The binder covers a mostly helical surface of its target, where nonpolar side chains lie among charged ones beside an arginine-bearing loop. The target is coiled-coil domain-containing protein 132-like isoform x1 from Tetraselmis sp. GSL018, possibly a single domain of it, and the binder is a 70-residue, three-helix miniprotein.

Target sequence: MWNKALDALAQILLEGFSRVRRCTVEGRAAMTLDLQGFIKGTESLSPRDVDAHSKMRIVDNYIKAFYVPEQELVHWAHTHPEYTRTQLVNLVTCIADNNKMKRKALKDLLVQIESIA

Starting binder: MKFNKEAFKELKKVLEGPSDKEDRKELFKALDKYEKDYDKPDDDGYDKDLRDSLIALIKIILKILKKAED

Predicted structure:
């Protein structure tokens, strides 16, 4: 029961976080705090055989990816095949906006990211 | 529509059994609100509305799961 619900919730959280269009420092910190609060709250309520942290790892890794330097993003994307093309494009776009990347540099980066998926 | 609804369907399916009618209404409202809040065209990223809807969704899910243990 709990494991199936948490698997579905992880995908729901990932869908929402990947649809965020602006990746401010405050937003990234808020995502991290909210996820950690959720994991902690879930662990206080769930049976011992439920590992909320493990179930949320895909979401946690996505949030942490907002901190990946732009020059490492292509390699990062290659090593994370669990994310969809849309999730990867959205992540890169948020990072680029936060880093104030030039439009041509972003376009070139997105070409490389889209060629992976 | 553009996002993957399979996770929403699976969550509704899993929680339908352990939830009572009032909790199911709250769950469906929270899911609808969450979907609307992250699909907004003029957001500031992870804003207050999205955070509030996410927290409400998490709270009702945990409430249903905890009641099911009893």
């Amino acid at each position: 029961m709990w494991n199936k619900a948490l698997d579905a919730l992880a995908q729901i959280l990932l869908e929402g976080f990947s649809r965020v269009r602006r990746c401010t420092v405050e937003g990234r910190a808020a995502m991290t705090l909210d996820l950690q609060g959720f994991i902690k709250g879930t662990e206080s309520l769930s049976p011992r055989d439920v590992d909320a942290h493990s179930k949320m790892r895909i979401v946690d890794n996505y949030i942490k990816a907002f901190y990946v330097p732009e020059q490492e993003l292509v390699h990062w994307a290659h090593t994370h095949p669990e994310y969809t093309r849309t999730q990867l494009v959205n992540l890169v776009t948020c990072i680029a906006d936060n880093n104030k990347m030039k439009r041509k540099a972003l376009k070139d980066l997105l070409v490389q990211i889209e060629s992976i998926a | 529509m553009k996002f993957n609804k399979e996770a929403f369907k699976e969550l509704k399916k899993v929680l339908e059994g352990p939830s009572d009618k009032e909790d199911r209404k709250e769950l469906f409202k929270a899911l609808d609100k969450y979907e609307k809040d992250y699909d907004k065209p003029d957001d500031d990223g992870y804003d207050k509305d999205l955070r509030d809807s996410l927290i409400a969704l998490i709270k009702i899910i945990l409430k249903i799961l905890k009641k099911a243990e009893d």

All structures and effects on binding described here are computed predictions, not laboratory measurements. Each step makes replacements in the current lead, the best binder so far.

Step 1. What follows from F to K at position 3, P to Q at 41, L to Y at 50 and L to W at 62?

Result: The set is predicted to be tolerated, without displacing the current lead. The binder's W62 keeps the leucine's contacts with target W2, F38, T42 and L45, adds G41 and hydrogen-bonds to T42. Its Y50 settles against target G16 and F17, but position 3 leaves target E15, so gains and losses may cancel.

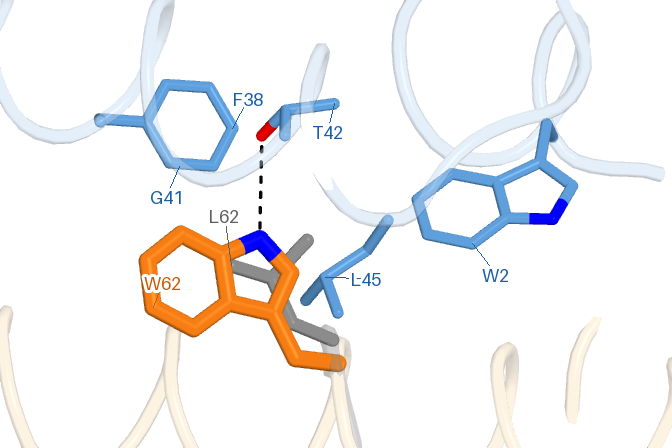
L to W at position 62 among target W2, F38, T42 and L45, with the old side chain gray, the new one orange and target residues blue. Only one of the repeated predictions is pictured each time, with dashes for its possible hydrogen bonds; the text goes by what most predictions agree on, which may be fewer bonds.

Step 2. What does F to Y at position 3 do alone?

Result: Predicted binding is about the same, and the replacement is not kept. Phenylalanine rests on target E15, whereas tyrosine finds no lasting partner, which suggests that this contact contributes little.

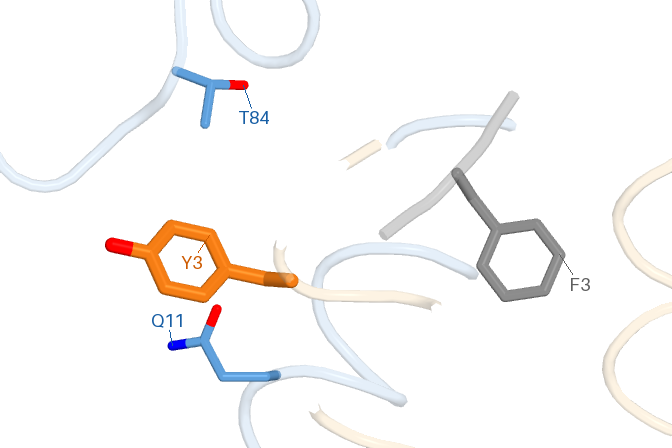
F to Y at position 3, with target Q11 and T84.

Step 3. How does the binder fare with K to V at position 2, L to Q at 15, L to V at 31 and R to A at 51?

Result: The modelled interaction gets much weaker, and the variant cannot be placed reliably. Alanine cannot make the salt bridge from binder R51 to target D34. That loss is a plausible cause, since the other original residues only graze the target, though replacing the leucines could also disturb the binder's fold.

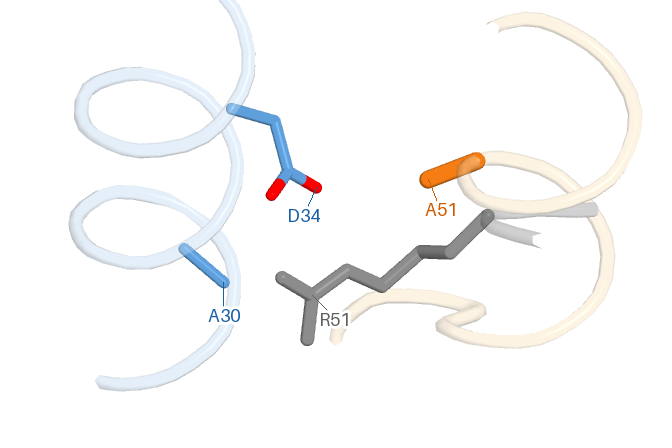
R to A at position 51, with target A30 and D34.

Step 4. What about P to D at position 18, R to A at 51, L to V at 62 and L to F at 65?

Result: The modelled interface deteriorates sharply. The bridge to target D34 disappears, position 18 leaves target M1, and the shorter V62 reaches only target F38. The binder's F65 takes up the patch that L62 covered, apparently without making up for the losses.

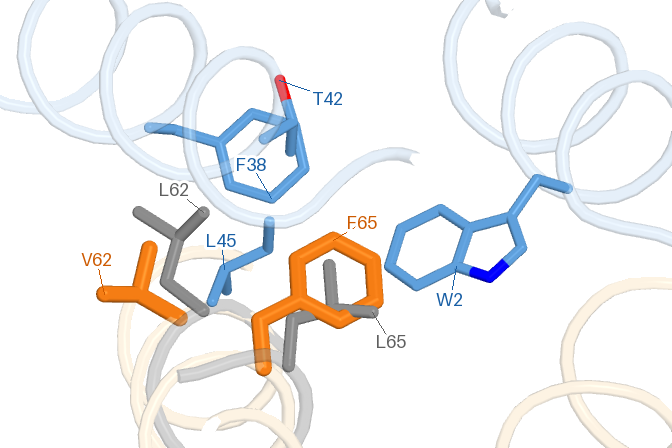
L to F at position 65 and L to V at 62, with target W2, F38, T42 and L45.

Step 5. What comes of E to V at position 10, V to W at 14, R to S at 51 and L to M at 65?

Result: These are predicted to diminish binding greatly, leaving no dependable arrangement to inspect. In the current lead, V14 fits against target M1, K4 and A5, where tryptophan may be too bulky. Serine also removes the charge that pairs with target D34.

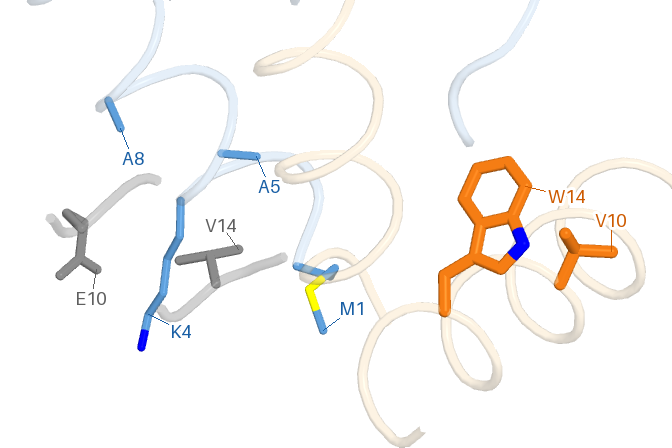
V to W at position 14 and E to V at 10, overlaid on the earlier pose beside target M1, K4, A5 and A8.

Step 6. What happens with K to Y at position 2, L to Y at 11, Y to W at 46 and L to F at 54?

Result: The combination is predicted to be very damaging, and its placement is uncertain. Beforehand, binder L11 lies on target A5, A8 and I12, binder L54 lies on target L13 and F17, and binder Y46 hydrogen-bonds to target D34. Larger rings may crowd these sites, and tryptophan lacks tyrosine's hydroxyl.

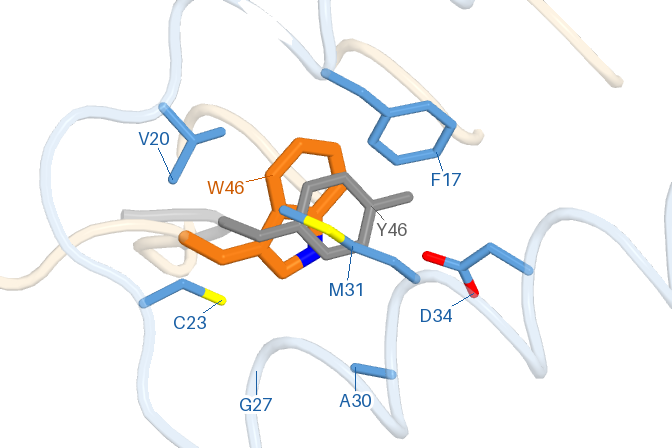
Y to W at position 46, with target F17, V20, A30, M31 and D34.

Step 7. What is the effect of E to A at position 10, L to I at 31, L to S at 62 and L to F at 65?

Result: The modelled interaction becomes far weaker. The binder shifts, position 10 loses target A8, and S62 retains only target F38. A small polar serine probably covers this largely nonpolar patch poorly, although its effect is not isolated.

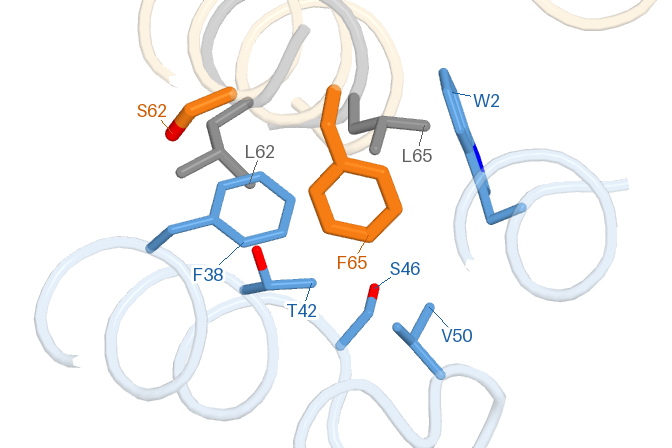
L to F at position 65 and L to S at 62, with target W2, F38 and T42.

Step 8. What does L to F at position 65 do by itself?

Result: It is predicted to boost binding, and this variant becomes the current lead. Leucine touches target M1, W2 and A5; phenylalanine gives up M1 but adds L6, F38 and T42. The broad ring seems to suit this nonpolar space between two target helices. The setbacks in steps 4 and 7 therefore probably arise from the accompanying replacements or their combination with it.

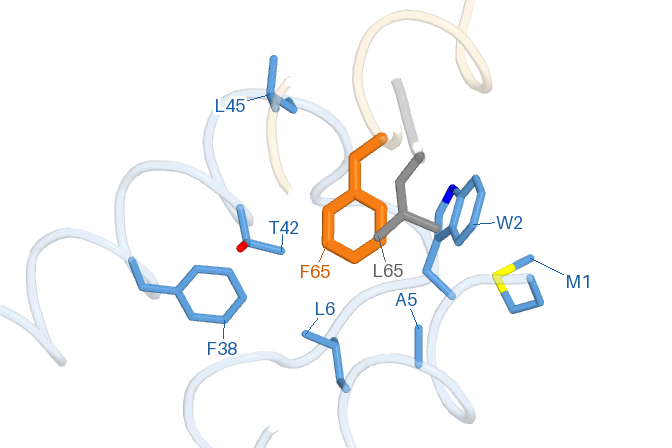
L to F at position 65, with target W2, A5, L6, F38 and T42.

Step 9. How do F to A at position 8, V to K at 14, L to D at 57 and E to D at 69 play out?

Result: The modelled interface deteriorates severely, with no trustworthy placement. Alanine removes the ring that rests on target I12, while aspartate at 57 would put a charge near nonpolar target L9 and I12. The shorter acid at 69 may also miss the glutamate's hydrogen bonds to target W2 and S46.

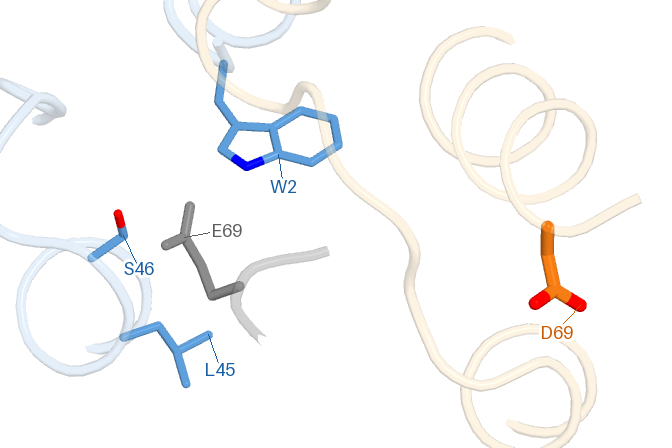
E to D at position 69, overlaid on the earlier pose beside target W2, L45 and S46.

Step 10. What follows from Y to R at position 38, D to L at 43, I to Y at 58 and I to M at 61?

Result: The modelled interaction gets weaker. The binder's R38 sits near target R19, where like charges may repel, and leucine at 43 forfeits hydrogen bonds to the backbone of target R21 and R22. Tyrosine at 58 gains target L9, L13 and a hydrogen bond to T42, evidently too little to compensate.

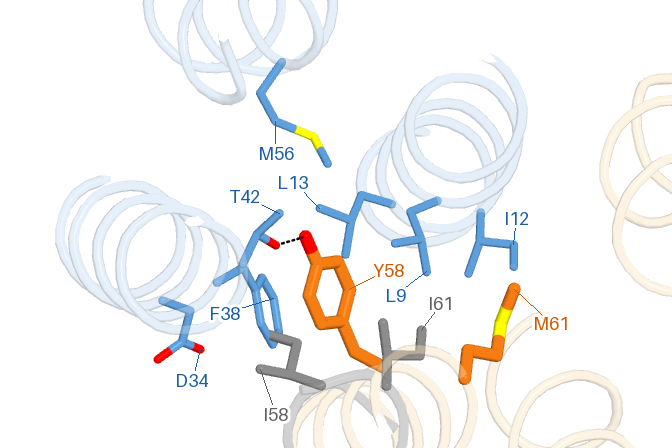
I to Y at position 58 and I to M at 61, with target L9, L13, F38 and T42.

Step 11. What about K to R at position 2, F to G at 8, D to E at 39 and E to D at 69?

Result: Together they are predicted to be highly damaging. Both acids keep their charge, yet position 39 loses its salt bridge to target R19 and position 69 its hydrogen bonds to target W2 and S46. Glycine at 8 hardly reaches target I12 and may also loosen the binder's first helix.

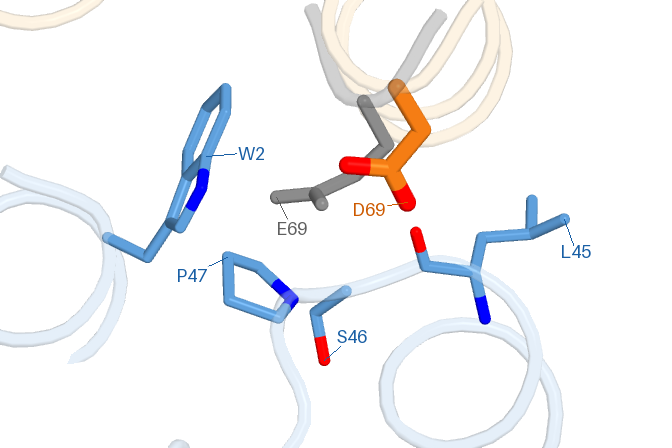
E to D at position 69, with target W2, L45, S46 and P47.

Step 12. What happens with L to M at position 11, Y to A at 34, Y to M at 38 and I to M at 58?

Result: The modelled interface improves, and all four replacements enter the current lead. At 58, isoleucine meets only target F38, while methionine also reaches L9, L13 and D34. Binder M11 adds target L9, and binder M38 adds target I12 and a backbone hydrogen bond with R19. Flexible nonpolar chains may follow this surface well enough to outweigh losing binder Y34's contacts and binder D39's salt bridge.

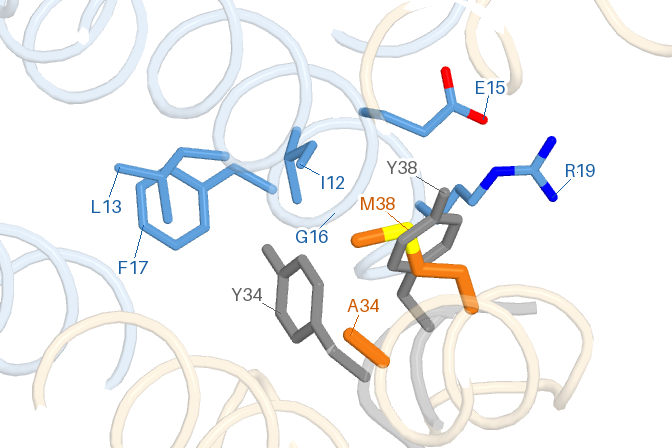
Y to M at position 38 and Y to A at 34, with target I12, E15, G16 and R19.

Step 13. What comes of P to D at position 18, D to E at 42, D to F at 43 and R to S at 51?

Result: This set is predicted to diminish binding. Serine at 51 hydrogen-bonds to target D34 but cannot supply arginine's charge pairing. Position 42 also loses target V20 and its backbone hydrogen bond with target R21, so either site could be responsible.

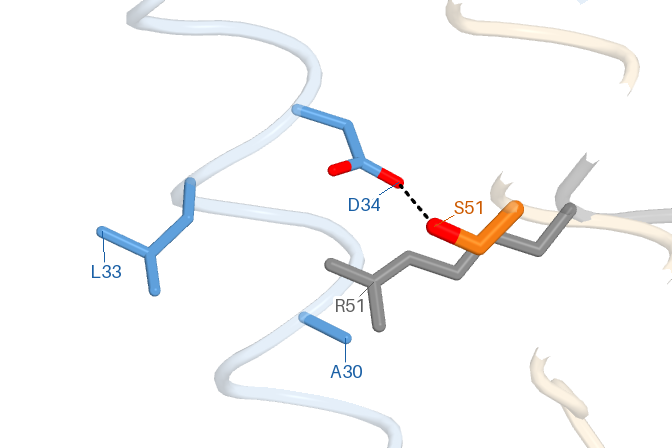
R to S at position 51, with target A30, L33 and D34.

Step 14. How does the binder fare with F to Y at position 8, M to L at 58, L to M at 62 and F to Q at 65?

Result: A weaker modelled interaction follows. Tyrosine at 8 still meets target I12, but position 58 retains only target F38, position 62 trades target F38 and T42 for L45, and polar glutamine at 65 loses target A5 and L6. Thinner nonpolar coverage by the third helix is a likely explanation.

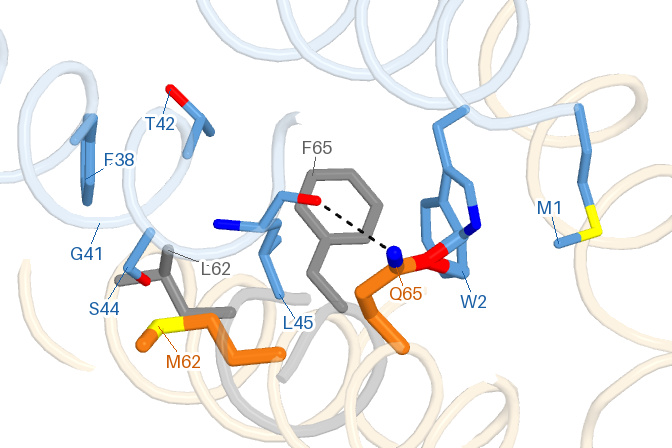
F to Q at position 65 and L to M at 62, with target W2, F38, G41 and L45.

Step 15. What does F to L at position 65 do at this point?

Result: The reversal is predicted to be tolerated, with little change, and the current lead keeps F65. Leucine holds target W2 and A5 and exchanges L6 and L45 for M1. The ring's advantage in step 8 may depend on its neighbours, though the contacts do not show why.

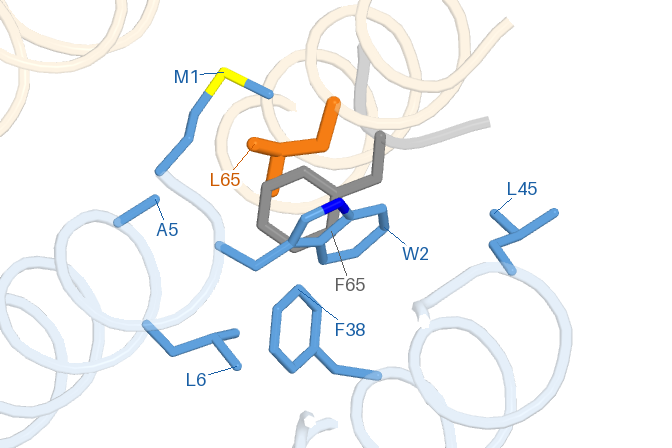
F to L at position 65, with target M1, W2, A5, L6 and L45.

Step 16. What is the effect of N to F at position 4?

Result: The modelled interface deteriorates greatly. Asparagine only brushes target Q11 and E15, and phenylalanine only brushes target I12, yet the binder shifts, and its F8, E10 and M11 lose target I12, A8 and A5, respectively. Local contacts do not explain this. Asparagine often caps the start of a helix, so a structural role is possible.

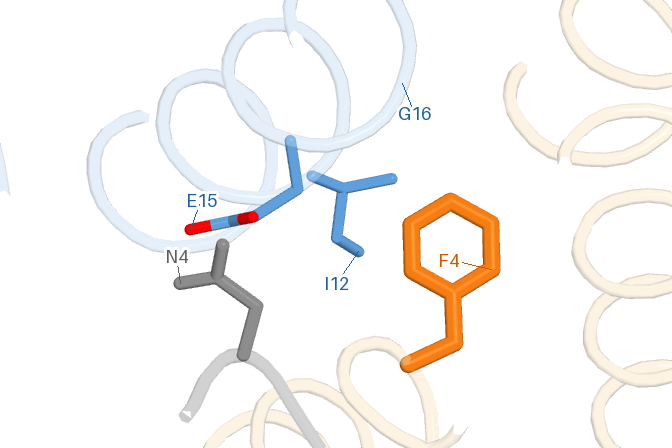
N to F at position 4, with target I12, E15 and G16.

Step 17. What about N to K at position 4, D to S at 44, Y to R at 46 and I to W at 61?

Result: The group is predicted to be damaging. The binder moves, and position 46 gives up target F17, V20, A30, M31 and D34. Its arginine instead hydrogen-bonds to the backbone of target R19 and approaches target R22, which may repel it. Tryptophan at 61 adds target W2, A5 and L6 without rescuing the design.

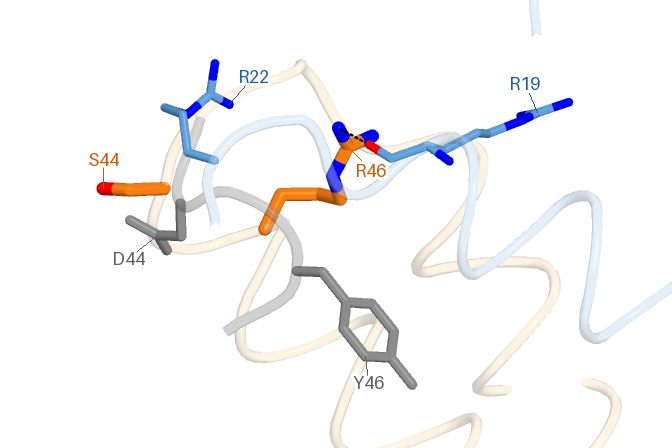
Y to R at position 46 and D to S at 44, with target R19 and R22.

Step 18. What follows from M to L at position 11, P to A at 41, I to R at 55 and I to T at 61?

Result: These are predicted to be advantageous, and all are carried forward. Arginine at 55 keeps isoleucine's contact with target D34 and adds a salt bridge. Alanine at 41 makes a backbone hydrogen bond to target R21, perhaps helped by removing proline's constraint. Threonine at 61 retains target L9 and F38, while position 11 lets go of target L9. The new polar links plausibly explain the gain, but neither is tested alone.

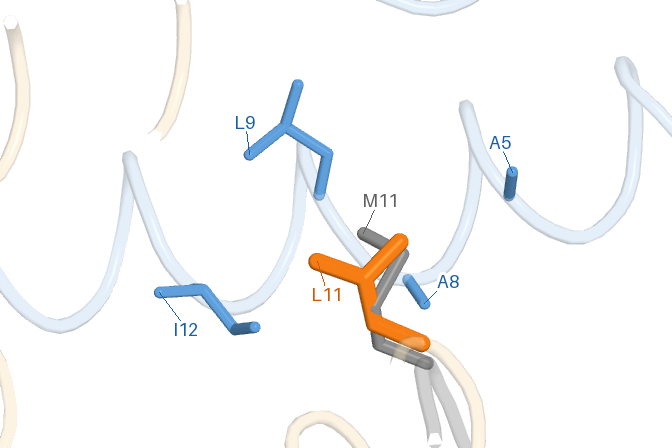
M to L at position 11, with target A5, A8, L9 and I12.

The design from step 18 is the best overall, with a confidently modelled interface and far better predicted binding than the start. It carries A34, M38, A41, R55, M58, T61 and F65, with position 11 back to leucine.

Final binder: MKFNKEAFKELKKVLEGPSDKEDRKELFKALDKAEKDMDKADDDGYDKDLRDSLRALMKITLKIFKKAED

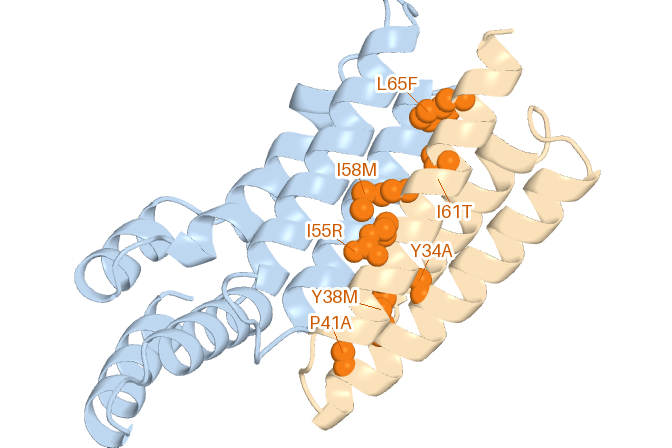
The whole final complex, with the target pale blue, the binder pale orange and side chains that differ from the start as orange spheres.

The predictions favor broad nonpolar coverage of the target's helices. On the binder, that means F8 against target I12, leucine or methionine at 11 and a compact V14 near target A5, and M38 and L54 over target G16. Around target F38, they favor methionine at 58, leucine at 62, where tryptophan also appears tolerated, and phenylalanine at 65, where leucine does about as well in a later background.

At the polar parts of the site, they favor binder arginines at 51 and 55, the latter taking over the salt bridge to target D34. They also favor binder D42 paired with target R19, tyrosine at 46, and backbone hydrogen bonds with target R21 and R22.

They argue against phenylalanine in place of binder N4, the only predicted loss traced to a single replacement. More tentatively, because these come in groups, they disfavor small residues at 8, 51 and 62, a shortened acid at 69, bulky or charged residues at 14, and positive charge at 38 or 46 beside the target's arginines.